Researcher: How does an antibody grip a surface made mostly of charged and polar side chains? This site, on a bacterial DUF7508 domain-containing protein, mixes helical aspartates and glutamates with amides and basic residues, all costly to take out of water.

The target is: MGKMSKKLRATDSNVEKVPNTSGVYILNRGDKSKYVGSAGAGNLQNRIEQQLDEKRGITSFQYRKTGSEKEARALEKKYRDRINPEQKRI

The starting Fv is: VH: QVQLQESGAELVRPGASVKLSCKASGYTFTDRSMNWVKQRPGQGLEWIGNIYPSNGKINYNQKFKDKATLTVDKSSNTAYIQLSSPTSEDSAVYYCTRRGQDGPYWGQGTTLTVSA VL: DIQLTQSPALMSASPGEKVTMTCSASSSVGYVYWYQQKPRSSPKPWIYLTSNLASGVPARFSGSGSGTSYSLTISSMEAEDAATYYCQQSYSKPRTFGGGTKLELK

The predicted pose of the binder on its target:
């Protein structure tokens, strides 16, 4: 397992470096976090790319690969609760 | 507004190397990869590859790796595709395209005709 | 390489008819893009990320699907909808396109 990456500028070359594993990601607008999500095995890079195409104004992202989709979903909730309480799913 | 302006139509003889261009505007050129797509008359679309202007990395479709060379000039915000040893099979429209938040952006296409 | 198979290759519809065409992927792709192309014109982005209409696309168009199976639907055919439609995946490299569905006005 790893730890959450530092902020990476939202560029195609930085997305290309993301492993296409399971994992959790954070999308940022400037210095503020805007969205937390997760991806199952084989999908982390693709999910980040899709989100950057869908969400406007994202300037950077962070990611953390995980060993399983279950771990990714658990981390997603943990980061969402810490960063953006208004975006909780309840 | 994002614009991709491609070079004009080309007519070349077989074997005469040709270089097509795609000038980008309306965004930071090094932020997005540039993709090239081929369409032969009456046929579908084929992805040739992409290039990342920030570091020059290229992903080629293996079908085209010995035919096409992708380059960029960051000072002029221009991407290039060079076709080696063209044959009639290379006669096609060539498009540059990049990802976009409301769908991809496409250039207008460059028609290449390789005539004997 | 992920192969996209579009069906049917050729179809006709009268004004007012519902039209559905499909795009089947050889492995899971997450989402597809759709393009409309008319003769002597470049492909126009039509639907992105499976279901989002590109700017200027009429509301009678819709897209759906997941995994390996995707579709484009026109709720009521209009003459201007006659065109060739291509699907595309960007899940893996090489990016690949379907062979197209040519839609003709009956």
């Amino acid at each position: 397992m790893g730890k959450m990456s530092k902020k990476l500028r939202a560029t195609d070359s930085n997305v290309e470096k993301v492993p296409n594993t399971s994992g959790v990601y954070i999308l940022n607008r400037g210095d503020k976090s805007k969205y937390v999500g997760s991806a199952g095995a084989g999908n982390l890079q693709n999910r980040i790319e899709q989100q950057l195409d869908e969400k406007r104004g994202i300037t950077s992202f962070q990611y953390r690969k995980t060993g399983s989709e279950k771990e990714a979903r658990a981390l997603e909730k943990k980061y969402r609760d810490r960063i953006n309480p208004e975006q909780k799913r309840i | 507004q994002v614009q991709l302006q491609e070079s004009g139509a080309e007519l070349v003889r077989p074997g005469a190397s040709v270089k097509l261009s795609c000038k980008a505007s309306g965004y930071t050129f090094t932020d997005r990869s540039m993709n090239w797509v081929k369409q032969r008359p009456g046929q579908g679309l084929e992805w040739i590859g992409n290039i990342y202007p920030s570091n020059g990395k290229i992903n080629y479709n293996q079908k085209f790796k010995d035919k096409a060379t992708l380059t960029v000039d960051k000072s002029s915000n221009t991407a290039y595709i060079q076709l080696s040893s063209p044959t009639s099979e290379d006669s096609a429209v060539y498009y540059c395209t990049r990802r976009g938040q409301d769908g991809p952006y496409w250039g207008q296409g460059t028609t290449l005709t390789v005539s004997a | 390489d992920i192969q996209l198979t579009q069906s049917p290759a050729l179809m006709s519809a009268s004004p007012g008819e519902k039209v559905t065409m499909t795009c089947s992927a050889s492995s899971s792709v997450g989402y597809v893009y759709w393009y409309q192309q008319k003769p002597r014109s470049s492909p126009k982005p039509w639907i992105y990320l499976t279901s989002n209409l590109a700017s200027g696309v009429p509301a009678r168009f819709s897209g759906s699907g997941s995994g390996t199976s995707y579709s484009l639907t026109i709720s009521s055919m209009e003459a201007e909808d006659a065109a060739t439609y291509y699907c595309q995946q960007s899940y893996s490299k090489p990016r690949t396109f379907g062979g197209g569905t040519k839609l003709e006005l009956k």

Modeller: Every structure and binding outcome here comes from computation rather than experiment. H: and L: mark the binder's heavy and light chains, target residues have no prefix, and numbering is sequential along each chain.

Researcher: If we change H:arginine 32 to tyrosine and H:arginine 99 to glycine, do we lose affinity?

Modeller: Yes, predicted affinity falls sharply. At the start, H:Arg32 hydrogen-bonds to the Ala10 backbone, and H:Arg99 forms salt bridges with Asp12, Glu49 and Asp53. The variant cannot be placed reliably. Removing two positive charges near those acids is a plausible cause.

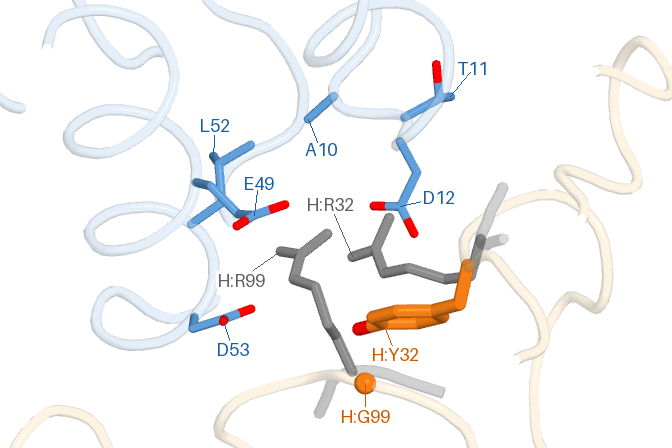
H:arginine 32 to tyrosine and H:arginine 99 to glycine are overlaid on the earlier pose near Ala10, Asp12, Glu49 and Asp53, with old side chains gray, new ones orange and target residues blue. The close-ups each come from a single predicted structure, whose polar contacts are dashed; the text follows the consensus of the predictions, so the two can differ.

Researcher: By your best estimate, does L:serine 90 to arginine strengthen, weaken or preserve binding?

Modeller: Weakens, by this estimate. The serine only grazes Glu49. The arginine pairs with Glu16 and bonds backbone to backbone with Ser13, but the antibody docks differently. The starting design remains the current lead.

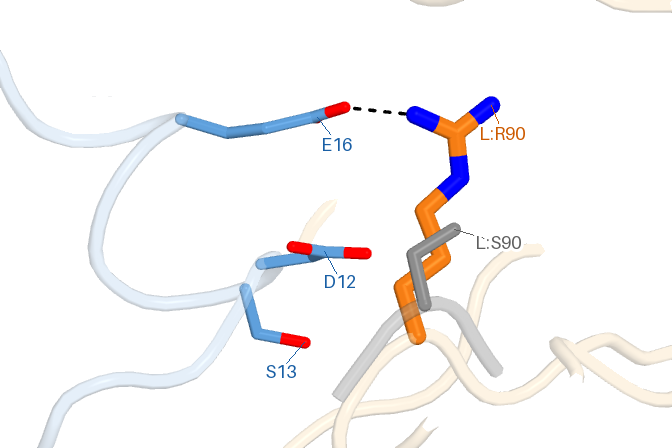
L:serine 90 to arginine appears near Asp12, Ser13 and Glu16, with the old binder overlaid on the new pose.

Researcher: Verdict on H:asparagine 55 to histidine with L:serine 92 to glutamine?

Modeller: Beneficial, as modelled. H:Asn55 hardly reaches Ser13, whereas the histidine rests against Ser13 and Glu16, hydrogen-bonding to the former's backbone and to the latter. A polar ring seems to suit this helix. L:Gln92 adds faint contact with Asn43 and Asn46, and some contacts elsewhere shift, so neither substitution earns sole credit. Both enter the current lead.

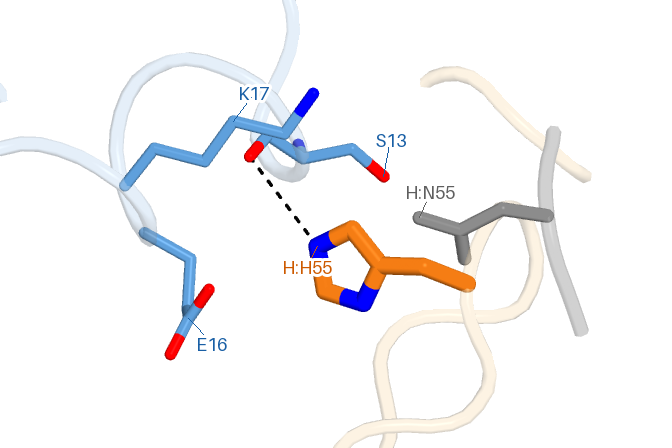
H:asparagine 55 to histidine is shown with Ser13, Glu16 and Lys17.

Researcher: If we change L:glycine 30 to tyrosine, do we lose affinity?

Modeller: No, we are predicted to gain it. The glycine, in the first light-chain loop, merely brushes Gln50, while the tyrosine lies against Arg47. Aromatic rings pack well against arginine, which may outweigh the contacts lost at Asp12 and Asp53. L:Tyr30 joins the current lead.

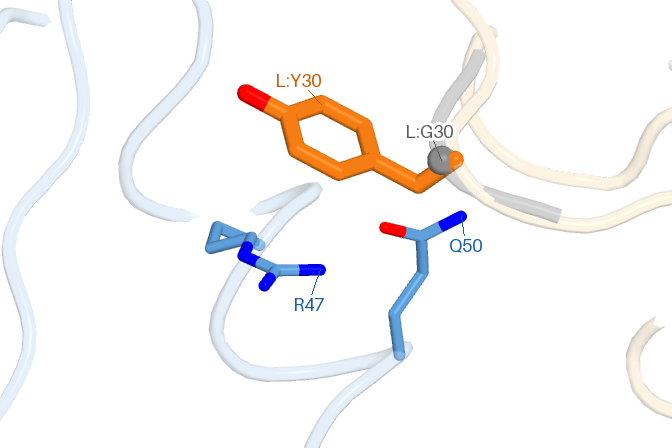
L:glycine 30 to tyrosine is shown with Arg47 and Gln50.

Researcher: Would you expect L:lysine 93 to glycine to strengthen, weaken or preserve binding?

Modeller: Weaken it greatly, by this estimate. In the current lead the lysine only skims Gln45 and Glu49, and glycine makes no lasting contact, so direct contacts explain little. Glycine may loosen the third light-chain loop, and hydrogen bonds elsewhere disappear.

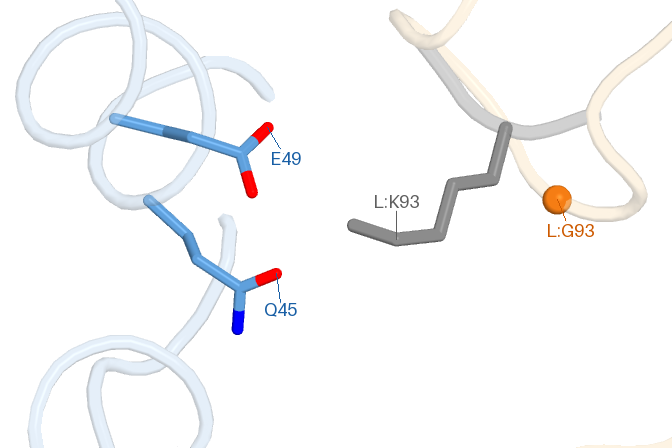
L:lysine 93 to glycine is shown with Gln45 and Glu49.

Researcher: Verdict on H:tyrosine 52 to arginine with L:tyrosine 30 to leucine?

Modeller: Strongly detrimental, in the prediction. This removes one ring from Asp12 and Glu16 and another from Arg47. No trustworthy pose emerges, so the new contacts are unknown.

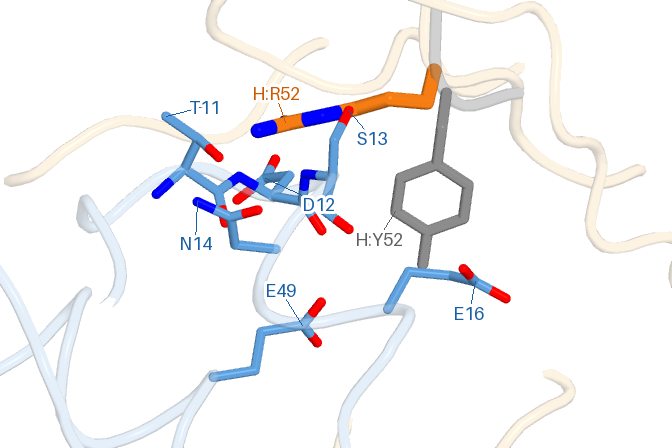
H:tyrosine 52 to arginine is overlaid on the earlier pose near Asp12, Ser13 and Glu16.

Researcher: If we change H:aspartate 31 to tyrosine and H:tyrosine 52 to leucine, do we lose affinity?

Modeller: Yes, computed affinity falls steeply. H:Tyr31 trades the salt bridge with Arg9 for a hydrogen bond and packing. H:Leu52 still meets Asp12 and Glu16, but nearby H:His55 loses its hold on Ser13. Either substitution could be responsible.

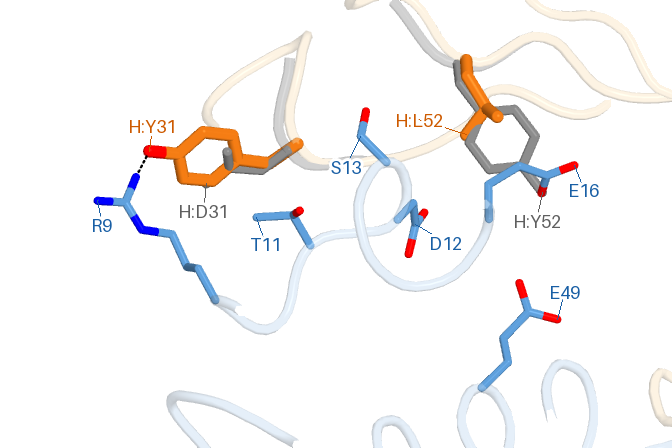
H:aspartate 31 to tyrosine and H:tyrosine 52 to leucine are shown with Arg9, Thr11, Asp12 and Glu16.

Researcher: What is your estimate for H:glutamine 101 to leucine: stronger, weaker or preserved binding?

Modeller: Much weaker, by this estimate. From the third heavy-chain loop, the glutamine hydrogen-bonds to the backbones of Leu52, Asp53 and Lys55, where a helix ends. Leucine keeps the packing against Asp53 and Arg56, but its side chain cannot form hydrogen bonds, which probably explains the loss.

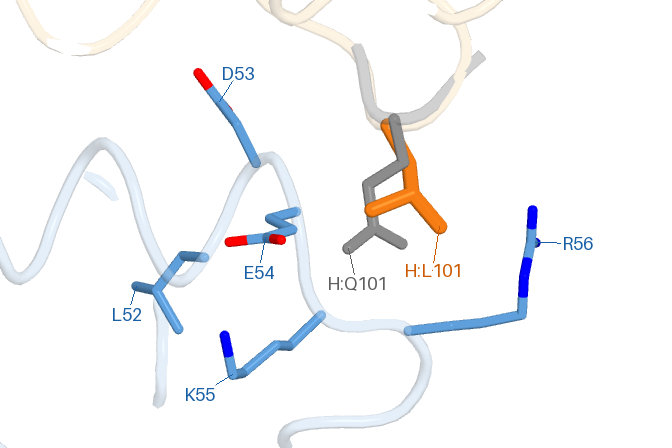
H:glutamine 101 to leucine is shown with Leu52, Asp53, Lys55 and Arg56.

Researcher: Verdict on H:aspartate 31 to asparagine with L:serine 90 to glutamate?

Modeller: Highly detrimental, as computed. The pose changes, and H:Asn31 bonds to Asn20, abandoning Arg9, Thr11 and Asp12. L:Glu90 leaves Glu49 and bonds to the Asp12 backbone, bringing two negative charges together. Both that repulsion and the missing salt bridge may contribute.

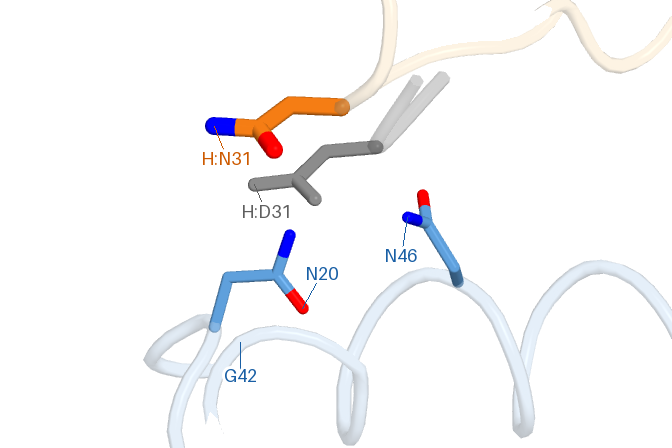
H:aspartate 31 to asparagine appears near Asn20, Gly42 and Asn46, with the old binder overlaid on the new pose.

Researcher: Do we lose affinity with H:tyrosine 52 to asparagine and H:arginine 99 to asparagine?

Modeller: Yes, a great deal, the prediction says. H:Asn52 swaps ring packing for hydrogen bonds to Ser13 and Glu16. H:Asn99 reaches only Asp53 among the arginine's acidic partners. Short neutral amides apparently cannot replace the ring and charge together.

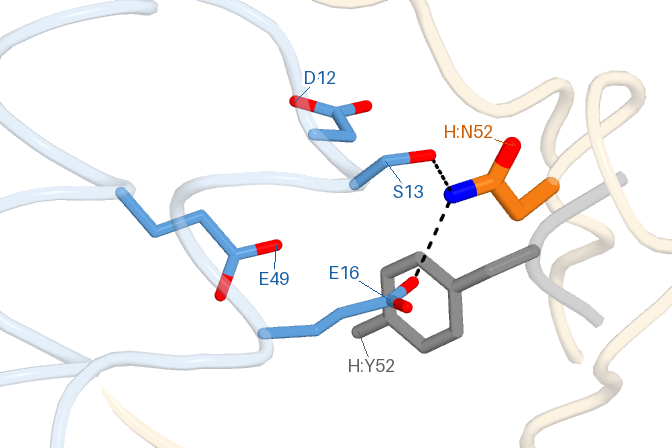
H:tyrosine 52 to asparagine is shown with Asp12, Ser13, Glu16 and Glu49.

Researcher: On the current lead, does L:serine 90 to arginine strengthen, weaken or preserve binding?

Modeller: Weakens it greatly, by this estimate. Where serine grazes Glu49, arginine pairs with Asp53, but the salt bridges from H:Arg99 to Glu49 and H:Arg32 to Asp12 break. The added charge may disturb a network that already serves these acids.

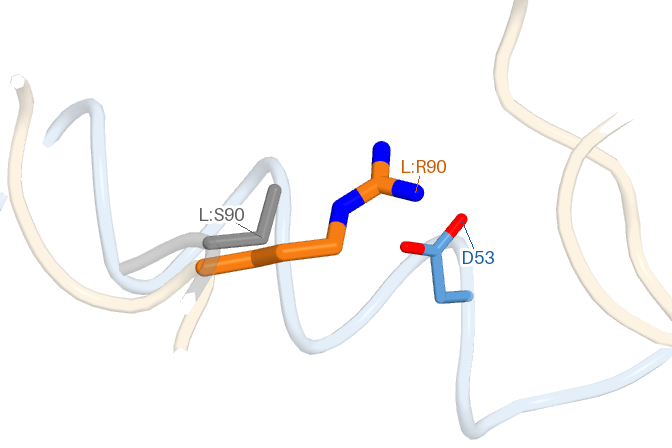
L:serine 90 to arginine is shown with Asp53.

Researcher: Verdict on H:arginine 99 to proline with L:leucine 49 to isoleucine?

Modeller: Severely detrimental, as modelled. Proline forfeits the salt bridges and scarcely meets Asp12 and Asp53, while isoleucine sits against Glu54 as leucine does. That suggests proline is the costlier change, although this variant cannot separate them.

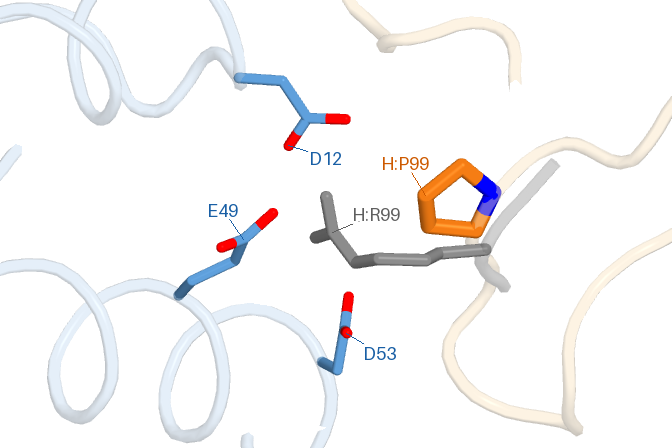
H:arginine 99 to proline is shown with Asp12, Glu49 and Asp53.

Researcher: If we change H:arginine 99 to lysine, do we lose affinity?

Modeller: Yes, predicted affinity drops sharply. Lysine still pairs with Glu49 and Asp53 but misses Asp12, and H:Ser33 and H:Gln101 also lose contacts. Charge alone seems insufficient: arginine's broad guanidinium group can span acids from both helices.

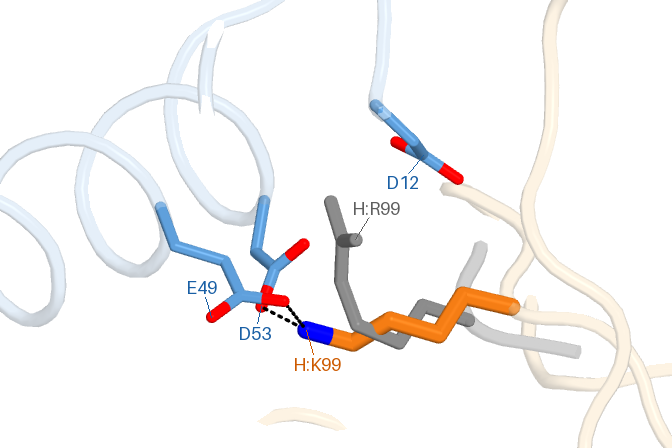
H:arginine 99 to lysine is shown with Asp12, Glu49 and Asp53.

Researcher: Could you estimate whether L:tyrosine 31 to leucine with L:tyrosine 91 to proline strengthens, weakens or preserves binding?

Modeller: Strengthens, by this estimate. L:Leu31 keeps the packing against Gln50 and Glu54. L:Pro91 gives up Asn43 and Gln50, stays against Asn46 and adds Glu49, while L:Tyr30 gains contact with Asn46. Smaller side chains may fit this helix better despite lost hydrogen bonds, though their separate effects are unknown. Both join the current lead.

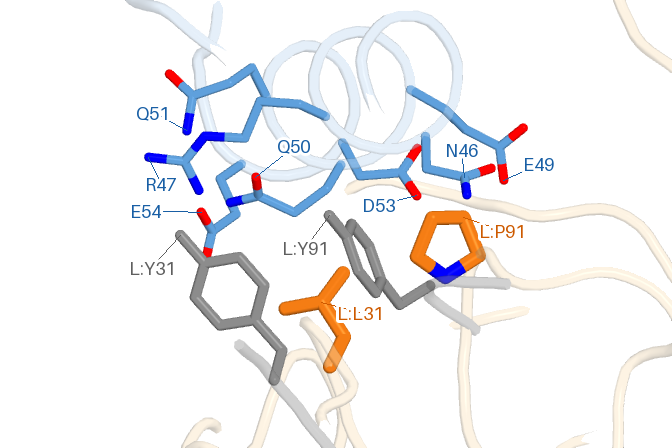
L:tyrosine 91 to proline and L:tyrosine 31 to leucine are shown with Asn46, Glu49, Gln50 and Glu54.

Researcher: Verdict on H:arginine 99 to glycine alone?

Modeller: Very detrimental, by prediction. Glycine offers nothing to Asp12, Glu49 or Asp53, and H:Gln101 loses its bonds to the Leu52 and Asp53 backbones. The arginine may therefore also help position its loop.

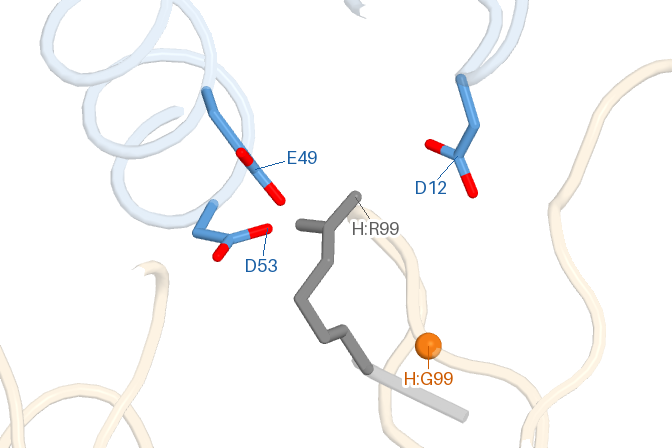
H:arginine 99 to glycine is shown with Asp12, Glu49 and Asp53.

Researcher: Do we lose affinity with H:glycine 100 to arginine and L:serine 90 to arginine?

Modeller: Yes, modelled affinity falls a long way. Neither residue at H:100 holds the target. L:Arg90, unlike serine, pairs with Glu49 and Asp53, but H:Arg32 and H:Ser33 lose bonds to Asp12. The new salt bridges again seem to come at the expense of existing contacts.

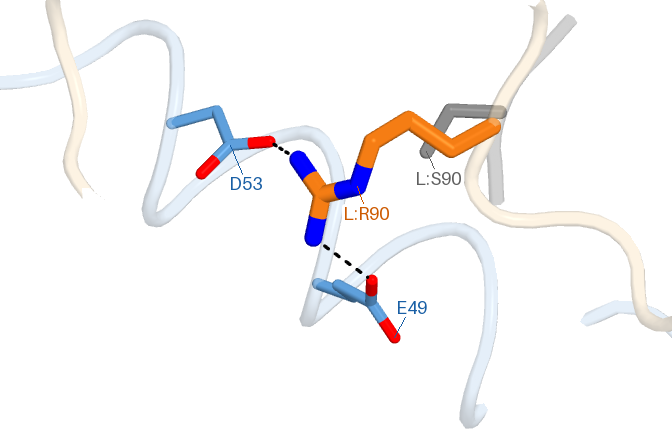
L:serine 90 to arginine is shown with Glu49 and Asp53.

Researcher: Should H:glutamine 101 to leucine with L:serine 90 to arginine strengthen, weaken or preserve binding?

Modeller: Weaken it, by this estimate. H:Leu101 lies along Asp53 through Arg56 without the glutamine's hydrogen bonds. L:Arg90 finds no stable partner here, and H:His55 loses its bonds to Ser13 and Glu16. Wider packing apparently does not repay the polar losses.

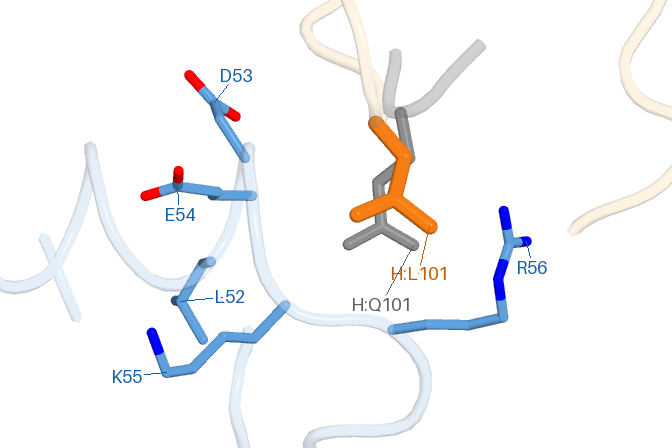
H:glutamine 101 to leucine is shown with Leu52 through Arg56.

Researcher: Verdict on H:tyrosine 52 to lysine with H:aspartate 102 to glutamate?

Modeller: Strongly detrimental, as computed. The pair removes the ring against Asp12 and Glu16 and lengthens the acid that pairs with Arg56. The resulting pose is too uncertain to say which matters.

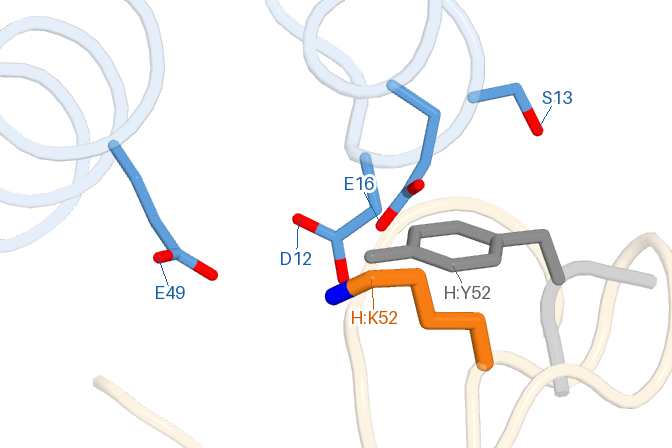
H:tyrosine 52 to lysine is overlaid on the earlier pose near Asp12, Ser13, Glu16 and Glu49.

Researcher: Which design comes out best overall?

Modeller: The one carrying H:His55, L:Tyr30, L:Leu31, L:Pro91 and L:Gln92. It is predicted to bind far better than the start, with a confidently modelled interface.

Its sequence is: VH: QVQLQESGAELVRPGASVKLSCKASGYTFTDRSMNWVKQRPGQGLEWIGNIYPSHGKINYNQKFKDKATLTVDKSSNTAYIQLSSPTSEDSAVYYCTRRGQDGPYWGQGTTLTVSA VL: DIQLTQSPALMSASPGEKVTMTCSASSSVYLVYWYQQKPRSSPKPWIYLTSNLASGVPARFSGSGSGTSYSLTISSMEAEDAATYYCQQSPQKPRTFGGGTKLELK

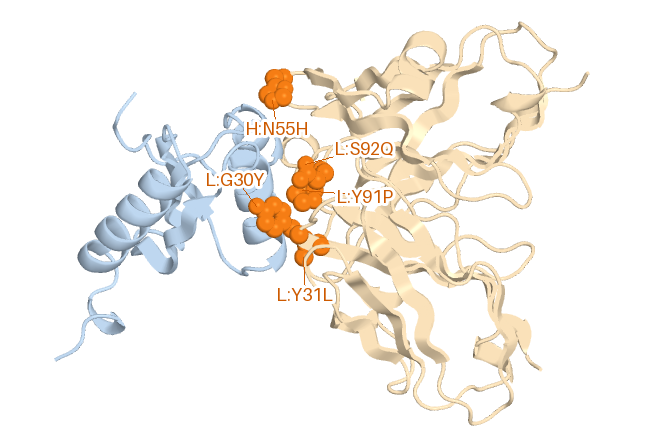
The whole final complex shows the target in pale blue, the binder in pale orange and side chains that differ from the start as orange spheres.

Researcher: What does this target want from a binder?

Modeller: The predictions favor a precise polar core: arginine at H:99 spanning Asp12, Glu49 and Asp53, and glutamine at H:101 bonding to the backbone at the helix end. Around it, H:Asp31 and H:Asp102 pair with Arg9 and Arg56, H:Arg32 and H:Ser33 hold Asp12, and L:Lys93 and L:Arg95 meet Glu49. The H:Tyr52 ring looks worth keeping, although it is only ever replaced alongside another substitution.

The predicted gains lie around that core. An aromatic ring at L:30 against Arg47 helps by itself. Histidine at H:55 with glutamine at L:92, and compact nonpolar residues at L:31 and L:91, are supported only as pairs.

The predictions disfavor replacing H:Arg99, even with lysine, and placing leucine at H:101 or glycine at L:93. They also favor leaving L:90 as a small serine, since every variant with a larger charged residue there fares worse, even when it makes new salt bridges.